Our target was ubiquitin-fold modifier-conjugating enzyme 1 from Anopheles gambiae: MVDDGTRKALSGIPLLKTKAGPRDKELWVQRLKEEYQALIKYVQNNKASDMDWFRLESNKEGTKWFGKCWYMYNLHKYEFDVEFDIPITYPTTSPEIALPELDGKTAKMYRGGKICLTDHFKPLWARNVPKFGIAHAMALGLAPWLAVEVPDLIEKGVISYQEKGSS

Our starting binder was this nanobody, numbered sequentially along its chain: EVKLVESGGGLVQPGGSLRLSCAASGFTFGSSFAGWYRQTPGKQRDLVADILSPELISYGDSVKGRFTISRDNTKNTVYLQMNSLKPEDTAVYYCARLPASIRDYGDYWGQGTQVTVSS

Predicted complex (target, then binder):
Amino acid sequence: MVDDGTRKALSGIPLLKTKAGPRDKELWVQRLKEEYQALIKYVQNNKASDMDWFRLESNKEGTKWFGKCWYMYNLHKYEFDVEFDIPITYPTTSPEIALPELDGKTAKMYRGGKICLTDHFKPLWARNVPKFGIAHAMALGLAPWLAVEVPDLIEKGVISYQEKGSS
Amino acid sequence: EVKLVESGGGLVQPGGSLRLSCAASGFTFGSSFAGWYRQTPGKQRDLVADILSPELISYGDSVKGRFTISRDNTKNTVYLQMNSLKPEDTAVYYCARLPASIRDYGDYWGQGTQVTVSS
Repeated sequence: MVDDGTRKALSGIPLLKTKAGPRDKELWVQRLKEEYQALIKYVQNNKASDMDWFRLESNKEGTKWFGKCWYMYNLHKYEFDVEFDIPITYPTTSPEIALPELDGKTAKMYRGGKICLTDHFKPLWARNVPKFGIAHAMALGLAPWLAVEVPDLIEKGVISYQEKGSS
Repeated sequence: EVKLVESGGGLVQPGGSLRLSCAASGFTFGSSFAGWYRQTPGKQRDLVADILSPELISYGDSVKGRFTISRDNTKNTVYLQMNSLKPEDTAVYYCARLPASIRDYGDYWGQGTQVTVSS
């Protein structure tokens, strides 16, 4: 199924149980609790290993998510806005993660900055419904996409480091 | 200091009612999950009820229609109205706050209050 390296990277992220999307009212409450528990655990593990690379928030209903992600390249920390909506068919359908600042800057994304994931992602997600959630989409979708695309964009001069204040 | 203090537990006959209260200090419930869980010896804690907003409430299957959760944000307190109590409702009831934000991520639990339903 997945190799040992992938399994180890995911071992610190709790699996989810409740198969529910935004229209499922009571069950969606249970699913949202699971989503936040998994995200918090993933972020805590990342902080403990000095690999703190994203933050996410949601609206009150848990249907619109937004935040920031970071990628380290050549000692510079690159920051991108990240956003996605929870699809009505969630968790059967994974979220379409977008990086709006990069819209139009790489062939590896669709309109609106929605990242184009590998052919392996959708079958892996489908095989693990309802166990995968937002944290897993970050770890298995966005993180590998950044690792491939951000260095390429930097080396091509499409994006450059922008210092956030005086040093 | 963060505290959750449960009250309202006790001994009640089958068919009776109890109202549990959970007061929070050191934080506000705000837009987090606030709820009630219960545990019998040797088992894991089971969801009884939780609330994220007045429109987003969840109950355990065995308590639907008998228990009602509510939250008073002005008093920073969560309530559980328990009606038509049965012997199988006997447990330690815990108040909990679980995060709905990764910026304010603490799980907070009370010390528990015993509810006993018996003749």

All the structures and binding outcomes here were computed predictions rather than measurements.

The first trial made three changes in the binder's CDR3: A to F at position 100, I to L at 102, and Y to L at 105. The alanine had rested on target Y36, with a backbone hydrogen bond to it. The isoleucine had touched target L39, I40, R55 and L56, and the tyrosine target I40 and Q44. Predicted binding was worse than that of the starting design, our baseline. No reliable pose emerged, so we couldn't say which change hurt.

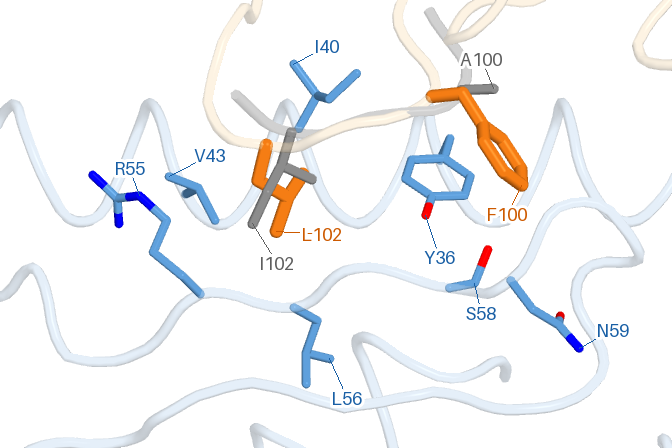
I to L at position 102 and A to F at 100 near target Y36, I40 and L56, with old side chains gray, new ones orange and target residues blue. Here and below, any dashes link polar atoms that lie close in one sampled model; the text goes by what most predictions agree on, which may be fewer bonds.

Next came S to N at position 58, in CDR2. The serine had sat against target E26 and V29 and hydrogen-bonded to Q30. Now, with asparagine, predicted binding got far worse. The binder's placement became uncertain; perhaps a short polar amide suited this stretch of helix poorly.

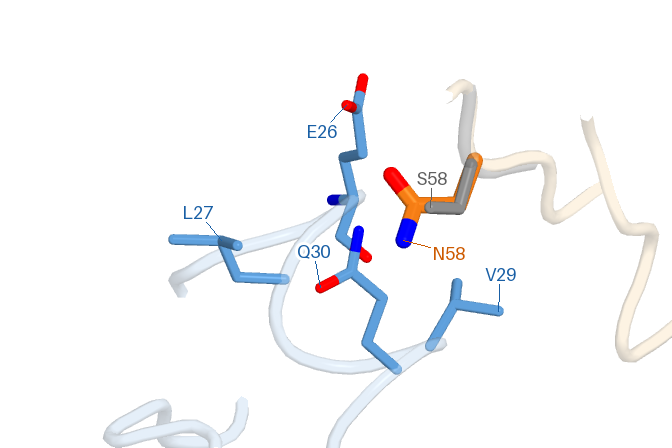
S to N at position 58, overlaid on the baseline pose beside target E26, V29 and Q30.

In CDR1, the third trial changed F to W at position 33, where the ring had lain on target V29, L32 and K33. The calculation suggested much poorer binding. It gave no dependable contacts, but the larger indole may have overcrowded that patch.

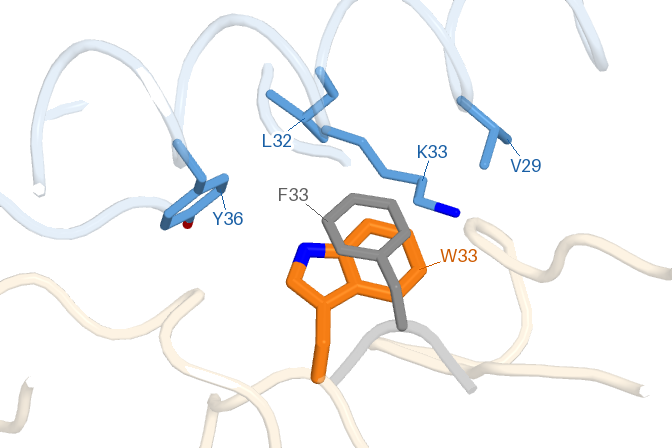
F to W at position 33, with target V29, L32, K33 and Y36.

Trial four combined Y to T at position 59 in CDR2 with P to F at 99 and A to Y at 100 in CDR3. The old residues had, respectively, grazed target E26 and Q30, leaned on I40, and contacted Y36. The result was a looser predicted binder than the baseline. Its pose was unresolved, so crowding by two new rings remained only a guess.

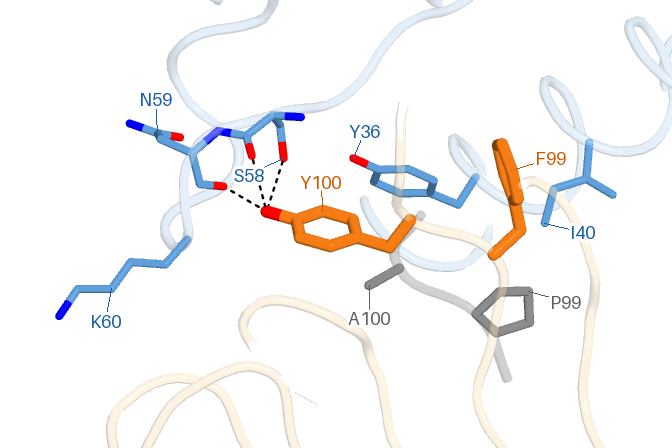
A to Y at position 100 and P to F at 99, near target Y36 and I40.

Then we had a single change, A to I at position 100, again replacing the alanine on target Y36. Owing to that change, the modelled complex weakened sharply. There was no trustworthy structure to inspect, though isoleucine may have been too long for the loop as it then sat.

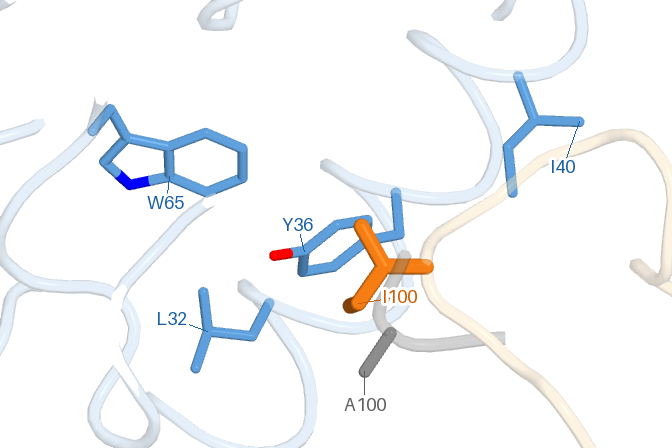
A to I at position 100, overlaid on the baseline pose among target L32, Y36, I40 and W65.

Trial six changed L to V at position 52 in CDR2, P to N at 99, and I to V at 102. The leucine had only brushed target L32 and K60, while the proline had met target I40 and the isoleucine target L39, I40, R55 and L56. This variant showed a large loss of predicted affinity and no settled pose. All three changes removed nonpolar surface, which plausibly mattered in sum.

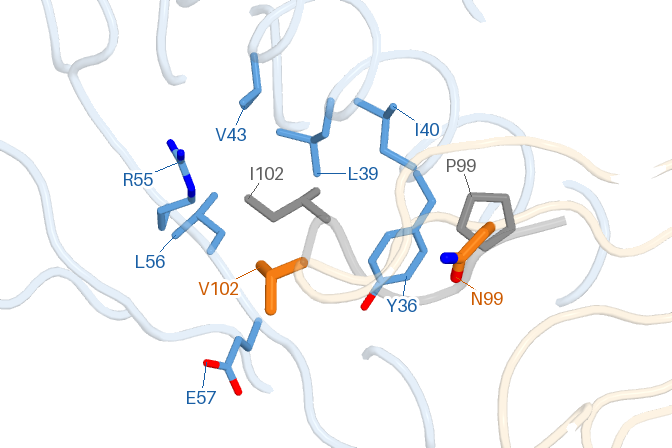
I to V at position 102 and P to N at 99, overlaid on the baseline pose near target L39, I40 and L56.

The seventh trial returned to the alanine against target Y36, with A to L at position 100. Computed binding was far worse than the baseline's. The geometry was again uncertain, but leucine, like isoleucine, probably needed more room than it had.

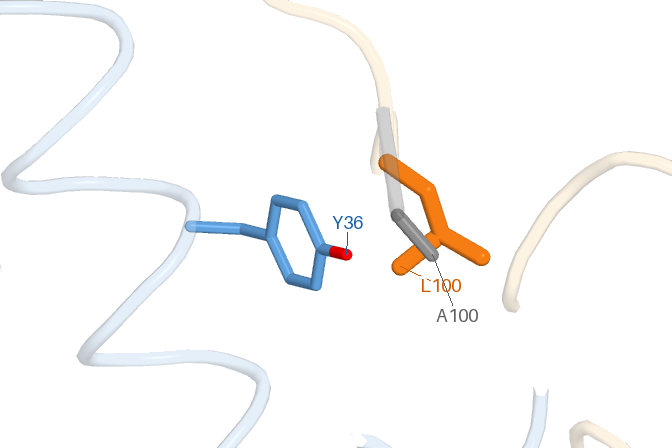
A to L at position 100, overlaid on the baseline pose beside target Y36.

Trial eight brought F to W at position 33, S to R at 58, and P to L at 99. Between them, the old residues had covered target E26, V29, Q30, L32, K33 and I40. Here, predicted binding got much worse, and no clear arrangement emerged. The tryptophan had been damaging alone, so we learned little about its companions.

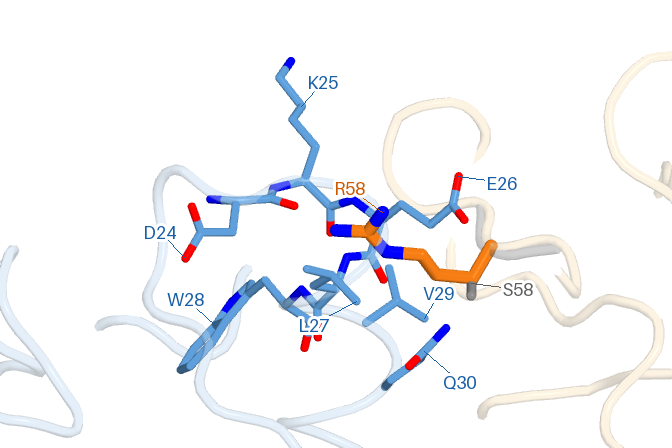
S to R at position 58, overlaid on the baseline pose near target E26, V29 and Q30.

What about F to L at position 33, replacing the ring on target V29, L32 and K33? The prediction pointed to far poorer binding, without a credible pose. Since larger and smaller hydrophobic residues had both lost, the patch seemed to prefer phenylalanine's particular size and flat shape.

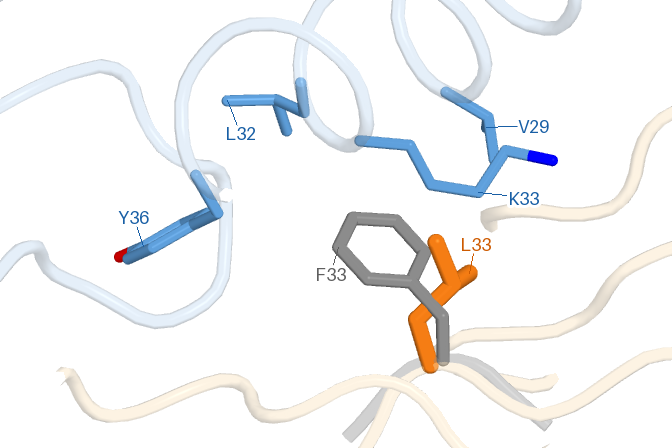
F to L at position 33, overlaid on the baseline pose with target V29, L32 and K33.

Trial ten changed F to Q at position 33, Y to N at 59, and I to Y at 102. That involved the same ring, the light touch on target E26 and Q30, and the packing around target L39 and L56. We got a much looser predicted binder, which couldn't be placed reliably. Losing the phenylalanine was a likely contributor, though this trial didn't isolate it.

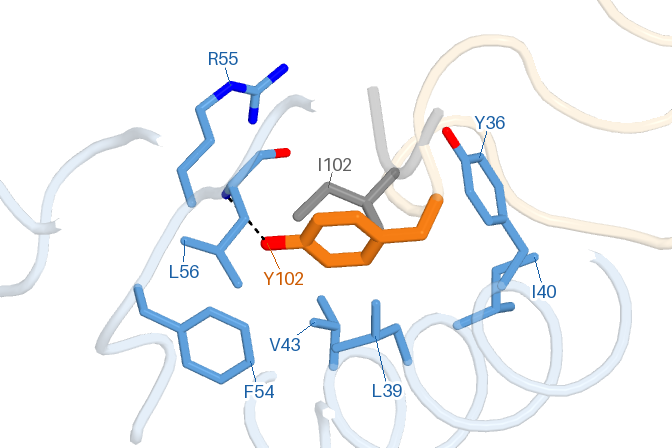
I to Y at position 102, with target L39, I40, R55 and L56.

Trial eleven changed S to Y at position 58, the serine that touched target E26 and V29 and hydrogen-bonded to Q30. With this change, the modelled complex strengthened greatly, and the variant became the baseline. Tyrosine gave up the hydrogen bond but packed against all three residues, while binder R103 gained packing on target E57. A broad ring apparently covered this helix surface better than serine or asparagine could.

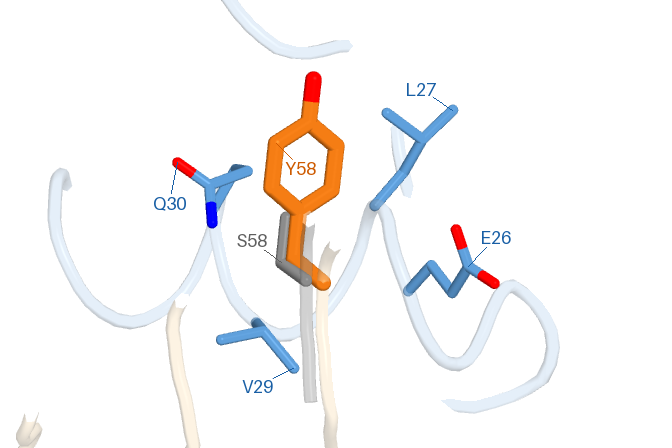
S to Y at position 58, beside target E26, V29 and Q30.

On that background came Y to H at position 105, where the tyrosine rested on target I40. Predicted affinity was about level, and the baseline stayed. Histidine made no persistent target contact, suggesting that the tyrosine's packing contributed little in this pose.

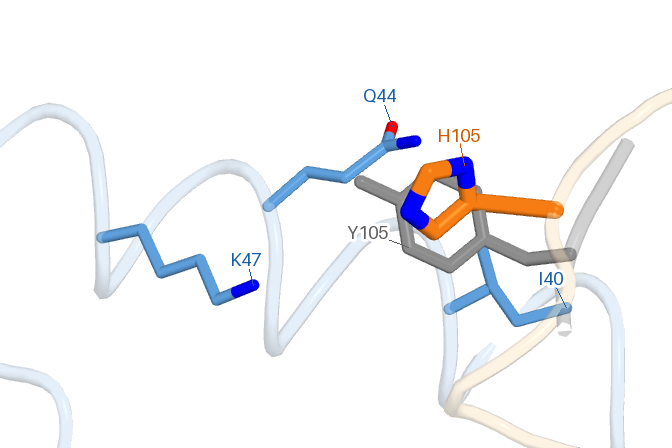
Y to H at position 105, with target I40, Q44 and K47.

Trial thirteen changed P to I at position 99, another residue lying on target I40. Predicted binding was better than the baseline's, and the change was kept. Curiously, isoleucine only skimmed that residue, and the pose shifted. Binder S31 gained a hydrogen bond to the backbone of target S58, binder L56 met target W28, and binder L98 met target Y36. Meanwhile, binder A100 lost its backbone hydrogen bond, and binder I102 left target L39 and L56. The benefit may have come from lifting proline's constraint on the loop.

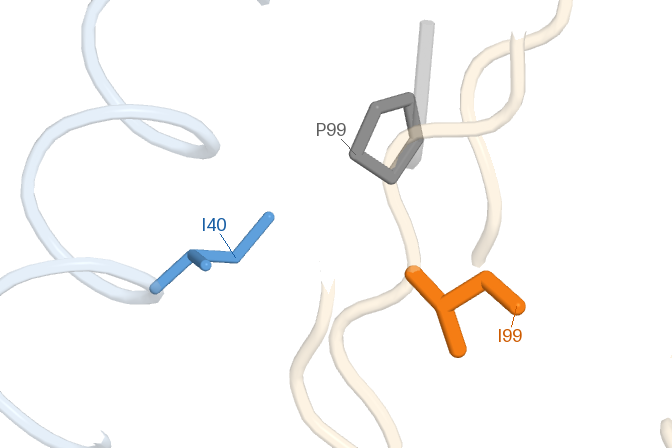
P to I at position 99, beside target I40.

Trial fourteen changed D to W at position 50 and I to F at 57 in CDR2, plus G to M at 106 in CDR3. The aspartate had formed a salt bridge with target K33; the isoleucine had grazed target E26 and V29, and the glycine target I40 and Q44. This time, computed binding got far worse, with no convincing pose. Replacing the lysine's charged partner with a bulky ring was a natural suspect, but an unproven one.

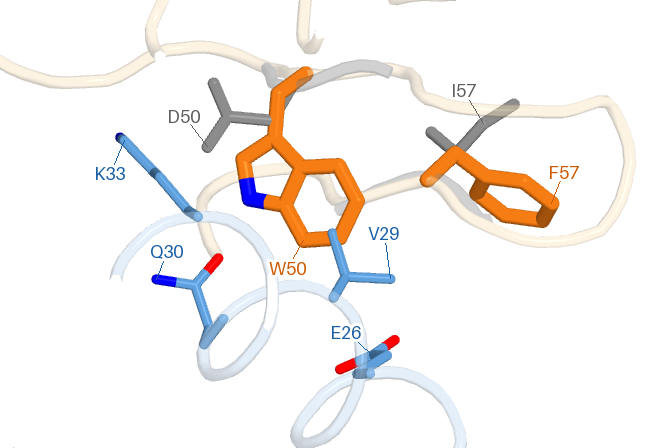
D to W at position 50 and I to F at 57, overlaid on the baseline pose near target E26, V29 and K33.

Trial fifteen changed L to F at position 52, A to V at 100, and D to E at 107 in CDR3. The leucine had lightly touched target L32, Y36, K60 and G62, the alanine had packed against target Y36, and the aspartate had brushed target I40 and Q44. The calculation suggested better binding, and all three entered the baseline. Phenylalanine now pressed on target L32, Y36, K60 and E61, and valine on target Y36, L39, I40 and W65. Glutamate scarcely reached target I40, and binder L98 added target K33. Fuller packing at 52 and 100 probably helped, though we couldn't divide the credit. Valine's compactness, or the shifted pose, may have let it fit where larger residues hadn't.

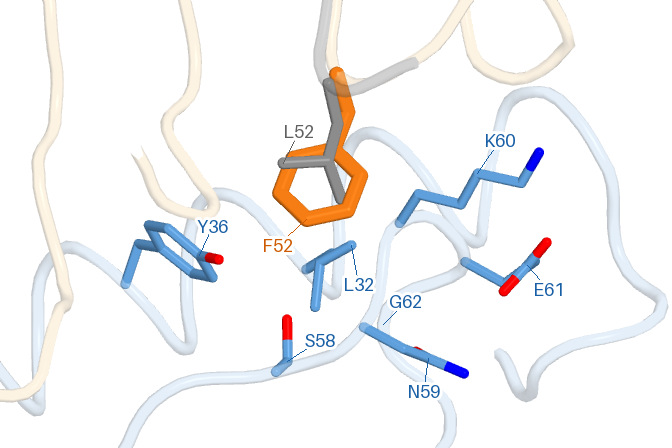
L to F at position 52, among target L32, Y36, K60 and E61.

Trial sixteen changed Y to V at position 58, V to Y at 100, and G to H at 106. The tyrosine had covered target E26, V29 and Q30, the valine had met target Y36, L39, I40 and W65, and the glycine had skimmed target I40 and Q44. The resulting binder was predicted to be far looser. Position 58 lost target Q30, and position 100 kept only target Y36. Histidine hydrogen-bonded to target Q44, binder I102 traded its target E57 contacts for a backbone hydrogen bond to R55, and binder L98 lost target Y36. The new polar contacts apparently couldn't repay the lost packing.

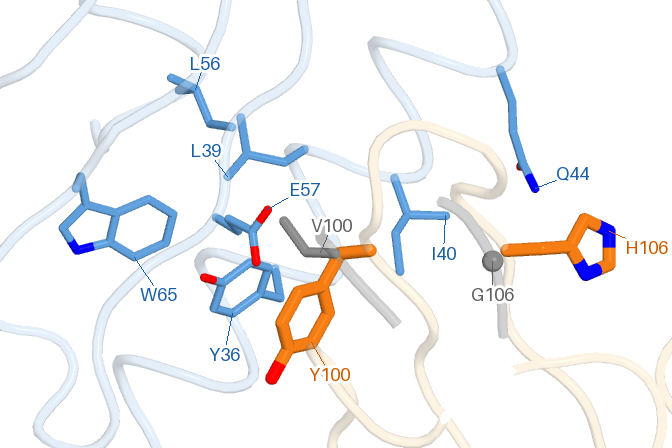
V to Y at position 100 and G to H at 106, with target Y36, I40, Q44 and W65.

So the best design came from trial fifteen. It carried F52, Y58, I99, V100 and E107, had a confidently modelled interface, and was predicted to bind far better than the start: EVKLVESGGGLVQPGGSLRLSCAASGFTFGSSFAGWYRQTPGKQRDLVADIFSPELIYYGDSVKGRFTISRDNTKNTVYLQMNSLKPEDTAVYYCARLIVSIRDYGEYWGQGTQVTVSS

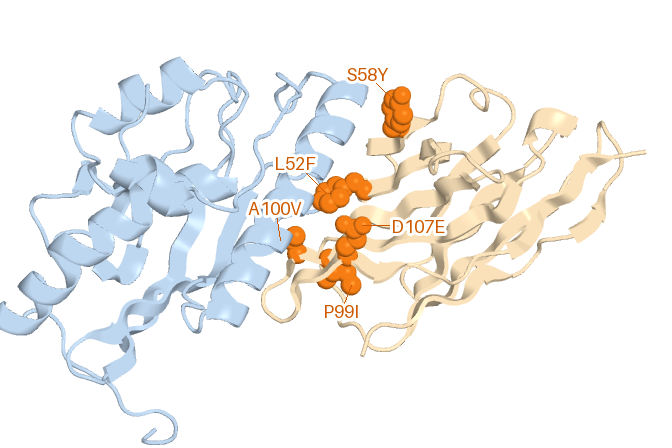
The final complex, with the target pale blue, the binder pale orange and side chains that differ from the start as orange spheres.

What did this target want, then? The predictions favored close-fitting nonpolar side chains along its helix: binder Y58 over target E26, V29 and Q30, binder F33 and F52 around target L32 and Y36, and binder L98 and a compact V100 around target Y36 and I40. They also preferred isoleucine to proline at binder position 99. In the final pose, binder I102 lay against the target's strands, and binder Y105 spanned helix and strand, although it had seemed dispensable earlier. The favored designs kept their polar partners too, with binder D50 and Y37 on target K33, and binder K64 on target E26. The predictions argued against resizing binder F33, placing asparagine at 58, or going larger than valine at 100, and, less certainly, against giving up the salt bridge at 50.